The target is a DUF2383 domain-containing protein from an unclassified Lacinutrix.

Target sequence: MSNTITYQVGAEALQNALRASHDAESAYEQLLQKSNNDAIKNFIKERISMFNQFSEEISDLLMEIGVLPQEKGSVNGGLSRLWFDLKSSVLDYNINMLLEESKKIDKDHHYNYMQIIRSNSYSQEAYEVLMNHLSEIRTTKRPEVVSSHPVIKSVQVRA

Starting antibody Fv, with its heavy (H:) and light (L:) chains each numbered sequentially: VH: EVQLVESGGGLVQPGGSLRLSCAASGFPFIFSRIHWVRQAPGKGLEWVASIRPHSGSTSYADSVKGRFTISADTSKNTAYLQMNSLRAEDTAVYYCARFVRTFFPGAPRNSPYWGQGTLVTVSS VL: DIQMTQSPSSLSASVGDRVTITCRASQSIRNYLAWYQQKPGKAPKLLIYSASYLQSGVPSRFSGSRSGTDFTLTISSLQPEDFATYYCQQLYRQPITFGQGTKVEIK

Predicted structure:
């Protein structure tokens, strides 16, 4: 198998990961406009920054293999933004709605990344970058709505 | 041979404007990210701005946002820093640079490079 | 923004000494850290990239290491030409940030 063929396939995988990261960033930007809670706003801003960073890292990988990054999200994302701008009213989501939409955005991005990773059509460096992205999403915690907290207990085991 | 050559520095009064140039050669300019970093006399290094020439995507330090504009002309392999509303604290040597982000050993393409710098003095 | 806290701000050492300079990142930056040497009137020169990899042409007495968010530059046997100021740089996120610098003076 020539390096040219593998290289081209790897580029498509990276362009798809780039698009997924742009789409997640755009979705969180829309979610920010519906937020009126400072803690949730700060989390959403952090998510926007995080997905922007993912896009920058993937763009660097594409450029290293001599491929120009697609610097825009999907066509649907573009149309949704225009429609959103024309039709949007200022309605605040409650905190549960914000958290559920955030979970959906992260889940969609995770699904797209897993499809790309399963394709196994990329360099070891690209794989490590994509896996680091998945890890960062998982370990950067979403604020939780206060509910019944688990009782903190010492597990008292009598042998 | 990779080169980054800054030009356009000089003496300017507060409130004035100046445009710096960073002429690039020896590497694929359109595939790079170009940064401006400044260093005030006797002080440390401060990142100022970056651009990806292909997309025109830019980022700025808070200290210069709204006053400085980074741009690129891919036909000339040159990045620019337009500096408006200059202040005394903008006095510095301005470097254009390319950084290494990847950690993969033997990655061939992203050698770091710093120009020699151009001095900007903002004084009455 | 990611703050890079570099220490010490200055030190004096003799030729042959082992010198250690540290940077602490305010949050995880993975291995996206570089170490630079800068001599007066010159542009910074890359010594170490990706926390621990020696740049081509840099003497082997220079080394870098990472423990979590703590990063260390070591000069195993200081030479007269190592008089300079040293900076760490994080490359994880924009704004790109540098440590405040460490001036190394030869006694």
């Amino acid at each position: 198998m020539s390096n040219t063929i593998t290289y081209q396939v790897g580029a498509e995988a990276l362009q798809n990961a780039l698009r997924a990261s742009h789409d997640a960033e755009s979705a969180y930007e829309q979610l920010l406009q519906k937020s009126n809670n400072d803690a949730i706003k700060n989390f959403i801003k952090e998510r926007i920054s995080m997905f922007n960073q993912f896009s920058e890292e993937i763009s660097d990988l594409l450029m290293e293999i001599g491929v120009l990054p697609q610097e825009k999200g999907s066509v649907n994302g573009g149309l949704s933004r225009l429609w959103f701008d024309l039709k949007s009213s200022v309605l605040d989501y409650n905190i549960n709605m914000l958290l559920e939409e955030s979970k959906k955005i992260d889940k969609d991005h995770h699904y797209n990344y897993m499809q790309i990773i399963r394709s196994n059509s990329y360099s070891q460096e690209a794989y490590e970058v994509l896996m680091n992205h998945l890890s960062e999403i998982r370990t950067t915690k979403r604020p939780e709505v206060v509910s019944s907290h688990p009782v903190i207990k010492s597990v008292q085991v009598r042998a | 041979e990779v080169q980054l050559v800054e030009s356009g520095g000089g003496l300017v009064q507060p409130g004035g404007s100046l445009r710096l140039s960073c002429a690039a050669s020896g590497f694929p300019f359109i595939f790079s990210r170009i940064h401006w970093v400044r260093q005030a006399p006797g002080k440390g290094l401060e990142w100022v701005a970056s651009i990806r020439p292909h997309s025109g995507s830019t980022s700025y330090a808070d200290s210069v946002k709204g006053r400085f504009t980074i741009s690129a002309d891919t036909s000339k392999n040159t990045a620019y820093l337009q500096m408006n509303s200059l202040r005394a604290e903008d006095t510095a040597v301005y470097y254009c640079a390319r950084f290494v982000r990847t950690f993969f050993p033997g990655a061939p393409r992203n050698s770091p490079y710093w120009g020699q710098g151009t001095l900007v003095t903002v004084s009455s | 923004d990611i703050q890079m806290t570099q220490s010490p701000s200055s030190l004096s050492a003799s030729v042959g000494d082992r010198v250690t300079i540290t940077c602490r990142a305010s949050q995880s930056i993975r291995n996206y850290l570089a170490w630079y040497q800068q001599k007066p009137g010159k542009a910074p020169k890359l010594l170490i990239y990706s926390a621990s990899y020696l740049q081509s042409g840099v003497p082997s007495r220079f080394s870098g290491s990472r423990s979590g968010t703590d990063f260390t530059l070591t000069i195993s046997s200081l030479q007269p030409e190592d008089f300079a100021t040293y900076y760490c740089q994080q490359l994880y996120r924009q704004p790109i940030t540098f440590g405040q610098g460490t001036k190394v003076e030869i006694k």

All structures and changes in binding described here are predictions, not measurements.

## Trial 1: CDR-H1 and CDR-H2

When you put H:Ser32→Asn and H:His54→Gly into the binder, predicted affinity falls. In the baseline, here the starting design, H:Ser32 grazes the target's Met63 and H:His54 rests against its Leu68. Glycine has no side chain to cover that leucine, which may matter, but the variant cannot be placed reliably and neither edit is tested alone.

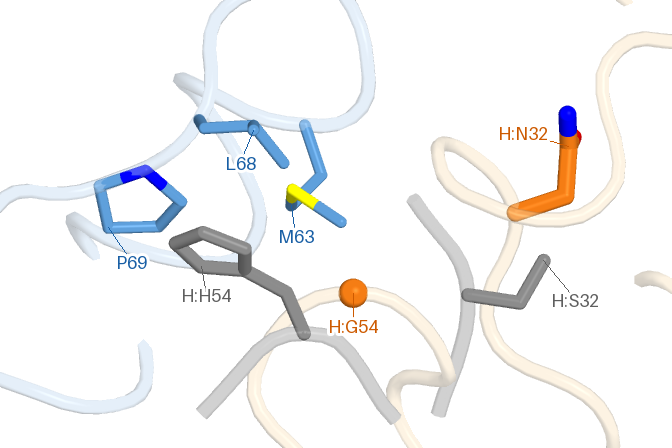
H:Ser32→Asn and H:His54→Gly near Met63, Leu68 and Pro69, with old side chains gray, new ones orange and target residues blue. In every panel, a dashed line is a polar contact in that particular model; the text follows the consensus of the predictions, so the two can differ.

## Trial 2: Two arginines and a serine

The model estimates that H:Arg52→His, H:Ser55→Asn and H:Arg101→Tyr together greatly diminish binding. H:Arg52 normally forms salt bridges with Glu56 and Asp60, H:Arg101 also pairs with Asp60, and H:Ser55 lies against Glu71. No dependable pose emerges, but removing two positive charges from this acidic helix is a plausible cause.

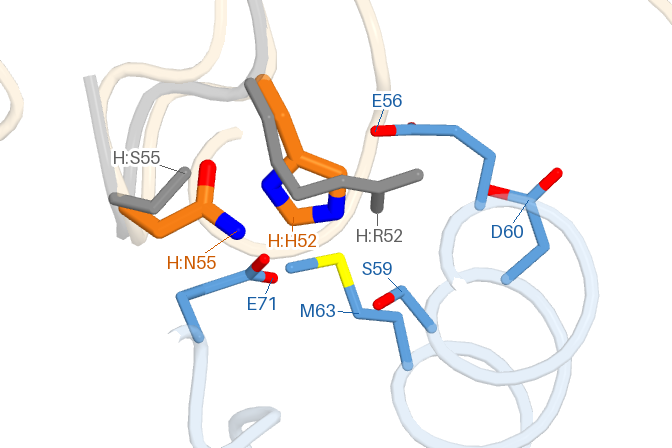
H:Arg52→His and H:Ser55→Asn, laid onto the baseline pose near Glu56, Asp60, Met63 and Glu71.

## Trial 3: H:His54 and H:Arg109

It would seem that H:His54→Met with H:Arg109→His leaves predicted affinity far lower. Methionine could in principle cover Leu68, but histidine is shorter than arginine and mostly neutral, so it may not replace the packing and hydrogen bond that H:Arg109 offers Glu64 and its backbone. The new pose is too uncertain to check this.

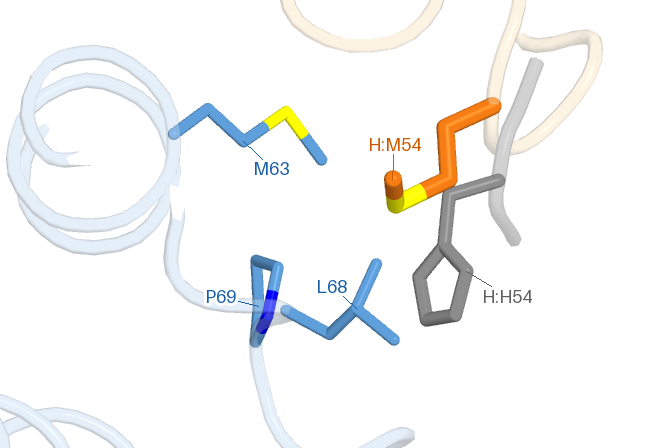
H:His54→Met beside Met63, Leu68 and Pro69.

## Trial 4: H:Phe31 and H:His54

Within the binder, H:Phe31→Pro and H:His54→Tyr sharply decrease computed affinity. H:Phe31 covers a largely nonpolar patch formed by Met63, Gly66, Val67 and Leu68, next to H:His54. Proline may distort CDR-H1, or tyrosine may crowd Leu68; without a trustworthy pose, both remain guesses.

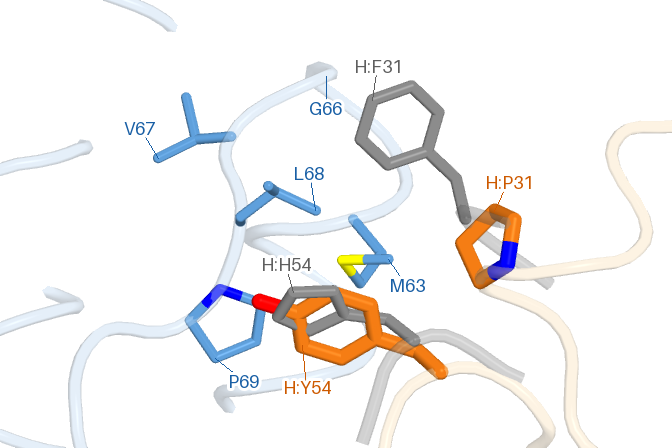
H:Phe31→Pro and H:His54→Tyr with Met63 and the Gly66 to Pro69 loop.

## Trial 5: CDR-H3 and CDR-L3

Carrying H:Phe104→Ile and L:Tyr92→Trp, the binder is about level with the baseline in predicted binding. The pose shifts, and position H:104 moves from Glu125 to Glu64 and Ile65. The hydrogen bonds of L:Tyr92 to Gln53 and Glu136 give way to a glancing contact with Asn132.

L:Arg30 trades Glu57 and Glu136 for Glu128, while L:Arg93 picks up Glu57. A surface with so many carboxylates appears to offer alternative partners that offset the losses. The edits are not kept.

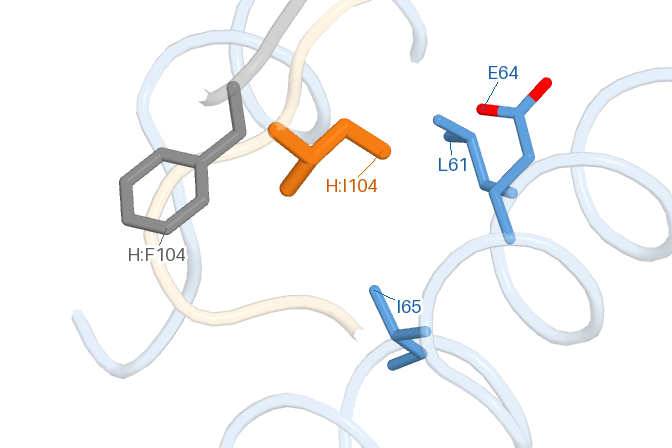
H:Phe104→Ile near Leu61, Glu64 and Ile65, with the old binder laid onto the new pose.

## Trial 6: H:Phe31 alone

The likely effect of H:Phe31→Ser is that binding gets neither stronger nor weaker. Serine only brushes Met63 and Leu68, giving up most of the ring's packing, while H:Phe104 gains contact with Ser123. An aromatic ring at H:31 therefore seems dispensable. The baseline stays.

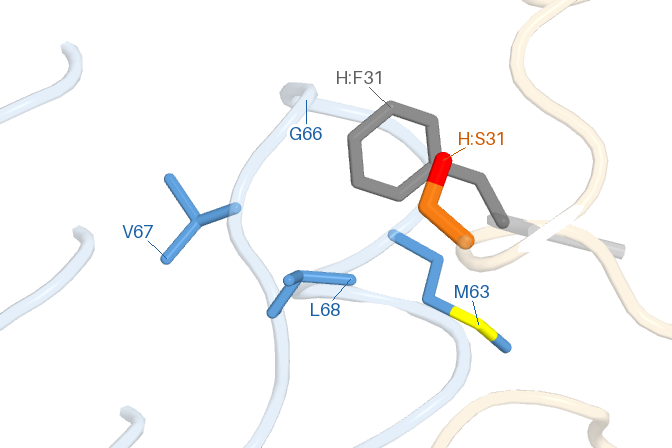
H:Phe31→Ser facing Met63, Gly66, Val67 and Leu68.

## Trial 7: L:Arg30

When you put L:Arg30→Lys into the binder, modelled affinity drops. The arginine in CDR-L1 bridges Glu57 and Glu136. Lysine keeps the charge, so the longer reach and broad hydrogen-bonding group of arginine probably matter, although the variant has no reliable pose to confirm it.

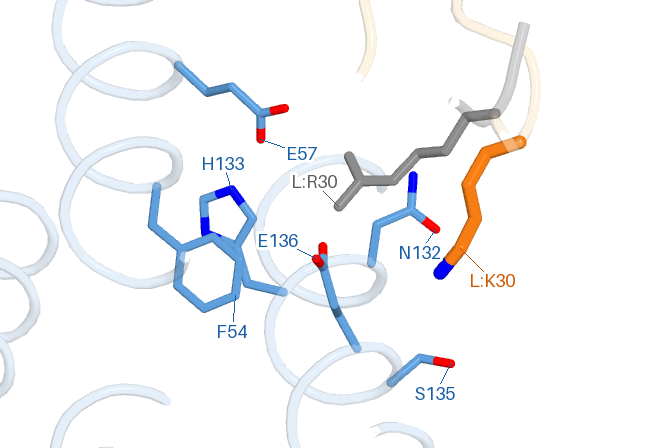
L:Arg30→Lys near Glu57, Asn132 and Glu136.

## Trial 8: H:Arg101, H:Phe103 and L:Arg93

The model estimates that H:Arg101→Glu, H:Phe103→Tyr and L:Arg93→Thr severely diminish binding. H:Arg101 pairs with Asp60 and L:Arg93 with Glu46 and Glu136, while H:Phe103 has no consistent contact at this stage. Placing a glutamate opposite Asp60 should be repulsive, but the pose is unresolved and the three effects cannot be separated.

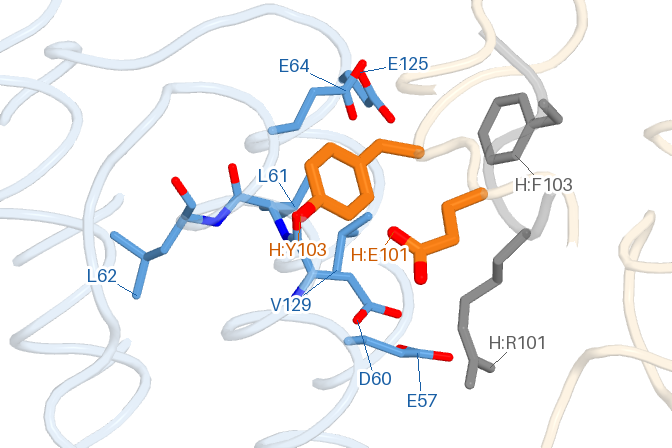
H:Arg101→Glu and H:Phe103→Tyr, laid onto the baseline pose near Glu57, Asp60, Leu61 and Glu64.

## Trial 9: H:Phe31 and H:Ala107

It would seem that H:Phe31→Met with H:Ala107→Gly leaves predicted affinity higher. Methionine covers the same stretch from Met63 to Leu68 as phenylalanine, perhaps fitting it more flexibly. Glycine gives up a faint contact with Glu64 and may let CDR-H3 settle differently.

Elsewhere, L:Arg93 gains packing on Met50, while H:Phe104 leaves Glu125 and L:Arg30 loses its bridge to Glu136. These exchanges do not clearly explain the gain. Both edits enter the baseline.

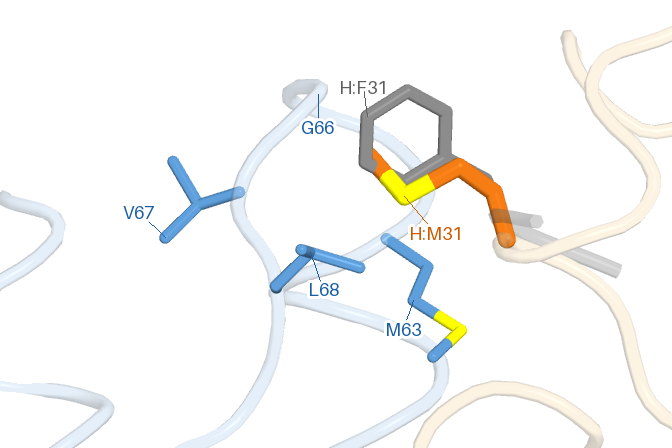
H:Phe31→Met against Met63, Gly66, Val67 and Leu68.

## Trial 10: H:Arg33, H:Asn110 and L:Arg93

Within the binder, H:Arg33→Phe, H:Asn110→Pro and L:Arg93→Leu greatly decrease computed affinity. The Fv adopts a different pose. At H:33, the salt bridge to Glu56 gives way to a backbone hydrogen bond, and proline loses the hydrogen bonds H:Asn110 made with Glu64. Position L:93 leaves Met50, Gln53 and Glu136 for Asn42. Three nonpolar replacements probably remove too many partners for these acidic residues.

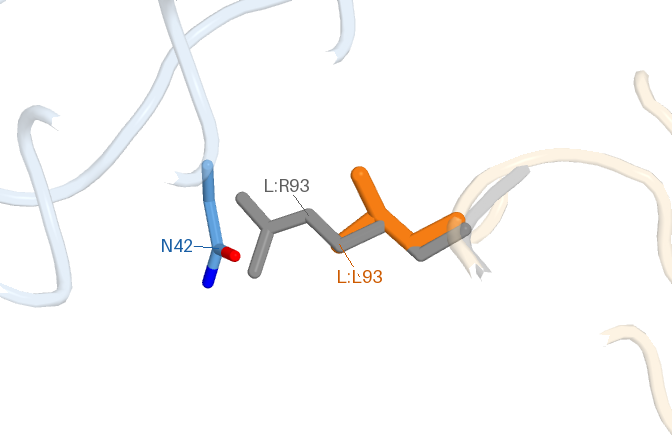
L:Arg93→Leu beside Asn42, with the old binder laid onto the new pose.

## Trial 11: H:Phe104 and L:Tyr92

Carrying H:Phe104→Leu and L:Tyr92→Phe, the binder is essentially unchanged in predicted binding. H:Phe104 now lies on Leu61 and Glu64, and leucine keeps only Glu64. At L:92, phenylalanine loses the hydrogen bonds to Gln53 and Glu136.

CDR-H3 also loses backbone hydrogen bonds with Glu64, but new salt bridges from H:Arg33 to Asp60 and from H:Arg101 to Glu57 may compensate. Neither edit is adopted here.

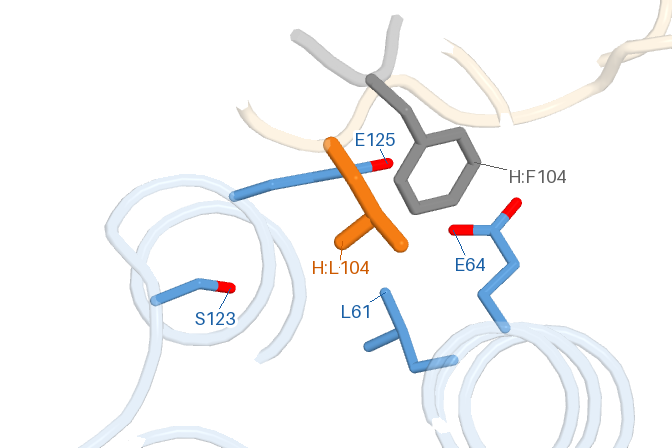
H:Phe104→Leu near Leu61, Glu64, Ser123 and Glu125.

## Trial 12: CDR-H2 and CDR-H3

The likely effect of H:Gly56→Ser, H:Phe104→Leu and H:Pro112→Phe is that binding gets stronger. Neither H:56 nor H:112 holds a steady target contact before or after, and H:Leu104 leaves Leu61 and Glu64 to skim Glu125 and Glu128.

The benefit may be indirect, through loop shape. H:Arg33 gains a salt bridge to Asp60 and H:Arg101 packs against Glu57 and Asp60, while H:Arg109 and H:Asn110 loosen their hold on Glu64. All three edits join the baseline as a group.

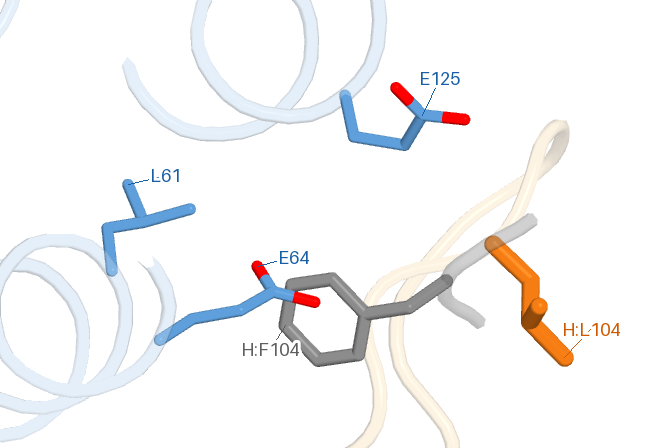
H:Phe104→Leu near Leu61, Glu64 and Glu125.

## Trial 13: H:Phe103, L:Arg30 and L:Tyr92

When you put H:Phe103→Leu, L:Arg30→Pro and L:Tyr92→Trp into the binder, predicted affinity falls steeply. In this baseline, H:Phe103 sits among Asp60, Leu61, Glu64, Glu125 and Val129, a space leucine may fill less well. Proline cannot reproduce the bridges from L:Arg30 to Glu57 and Glu136, and tryptophan lacks the hydroxyl of L:Tyr92. Any of these could contribute, and no credible pose distinguishes them.

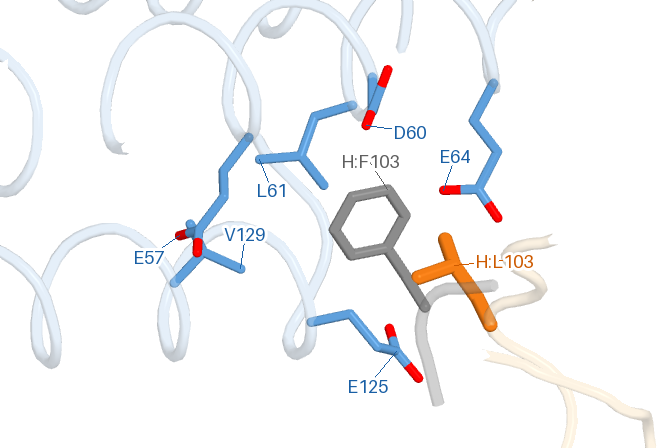
H:Phe103→Leu, laid onto the baseline pose among Asp60, Leu61, Glu64, Glu125 and Val129.

## Trial 14: L:Tyr92 alone

The model estimates that L:Tyr92→Phe diminishes binding. The backbone hydrogen bond with Gln53 survives, but the bond to Glu136 disappears with the hydroxyl. That group seems useful in this baseline, although its loss was tolerated in trials 5 and 11, where H:104 also changed and other contacts rearranged.

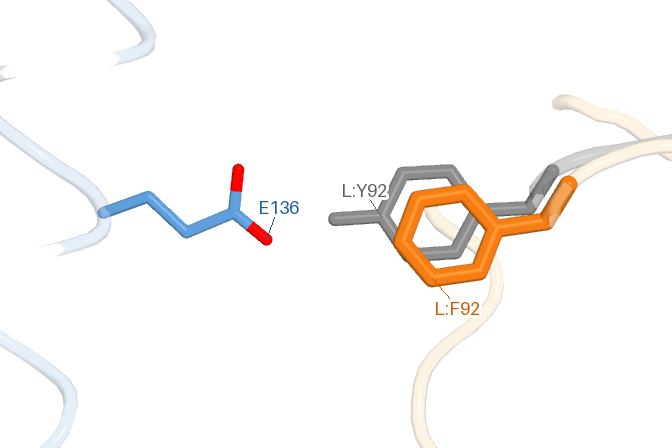
L:Tyr92→Phe beside Glu136.

## Trial 15: L:Arg93 alone

It would seem that L:Arg93→Tyr leaves predicted affinity higher. Arginine bridged Glu46 and Glu136, hydrogen-bonded to Ser49 and packed on Met50 and Gln53. Tyrosine instead lies against Ser49 and Asn52, while L:Gln27 gains contacts with Glu46 and Ser49, and L:Arg30 packs on Glu136. Backbone hydrogen bonds from H:Gly106 to Glu128 and L:Tyr92 to Gln53 are lost.

A broad polar ring on this uncharged part of the helix, together with the closer fit of CDR-L1, apparently outweighs the salt bridges. The edit is kept.

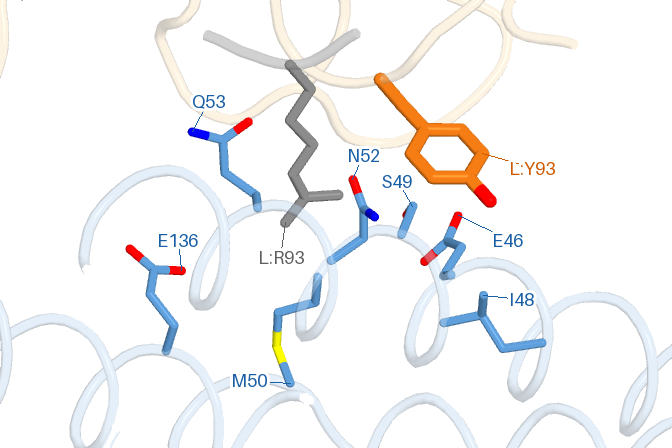
L:Arg93→Tyr near Glu46, Ser49, Asn52 and Glu136.

## What the target wants

The best design is that of trial 15, which has a confidently modelled interface and is predicted to bind far better than the start. It carries H:Phe31→Met, H:Gly56→Ser, H:Phe104→Leu, H:Ala107→Gly, H:Pro112→Phe and L:Arg93→Tyr.

Final sequence: VH: EVQLVESGGGLVQPGGSLRLSCAASGFPFIMSRIHWVRQAPGKGLEWVASIRPHSSSTSYADSVKGRFTISADTSKNTAYLQMNSLRAEDTAVYYCARFVRTFLPGGPRNSFYWGQGTLVTVSS VL: DIQMTQSPSSLSASVGDRVTITCRASQSIRNYLAWYQQKPGKAPKLLIYSASYLQSGVPSRFSGSRSGTDFTLTISSLQPEDFATYYCQQLYYQPITFGQGTKVEIK

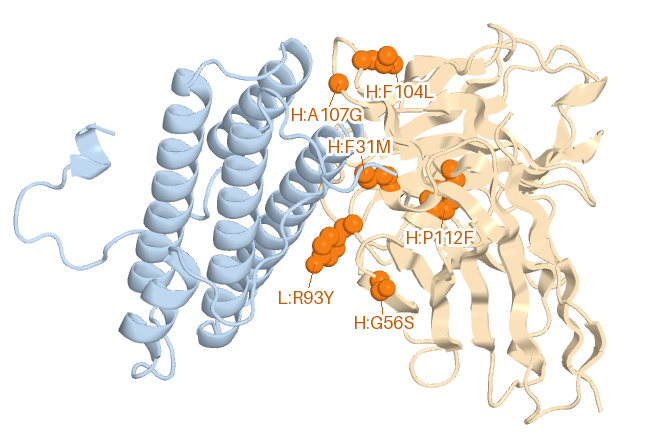
The final complex, with the target pale blue, the binder pale orange and side chains that differ from the start as orange spheres.

The predictions favor arginines facing the acidic center of the site: H:Arg33 and H:Arg52 on Glu56 and Asp60, H:Arg101 on Glu57 and Asp60, and L:Arg30 on Glu136, where even lysine falls short.

Around these, they favor packing. H:Met31 and H:His54 cover Met63 and Leu68, and H:Phe103 lies against Leu61, Val129 and their acidic neighbors. Tyrosines at L:32, L:92 and L:93 line the helix from Ser49 to Glu57, with L:Tyr92 ending up on Ser49 and Gln53. Positions H:31 and H:104 tolerate some variety.

The predictions argue against removing the central arginines, placing an acid opposite Asp60, or putting proline at a contact position. Every replacement of H:His54 also fares worse, though all these warnings rest largely on combined edits. Positive charge is not favored everywhere: at L:93, tyrosine is predicted to serve better than arginine.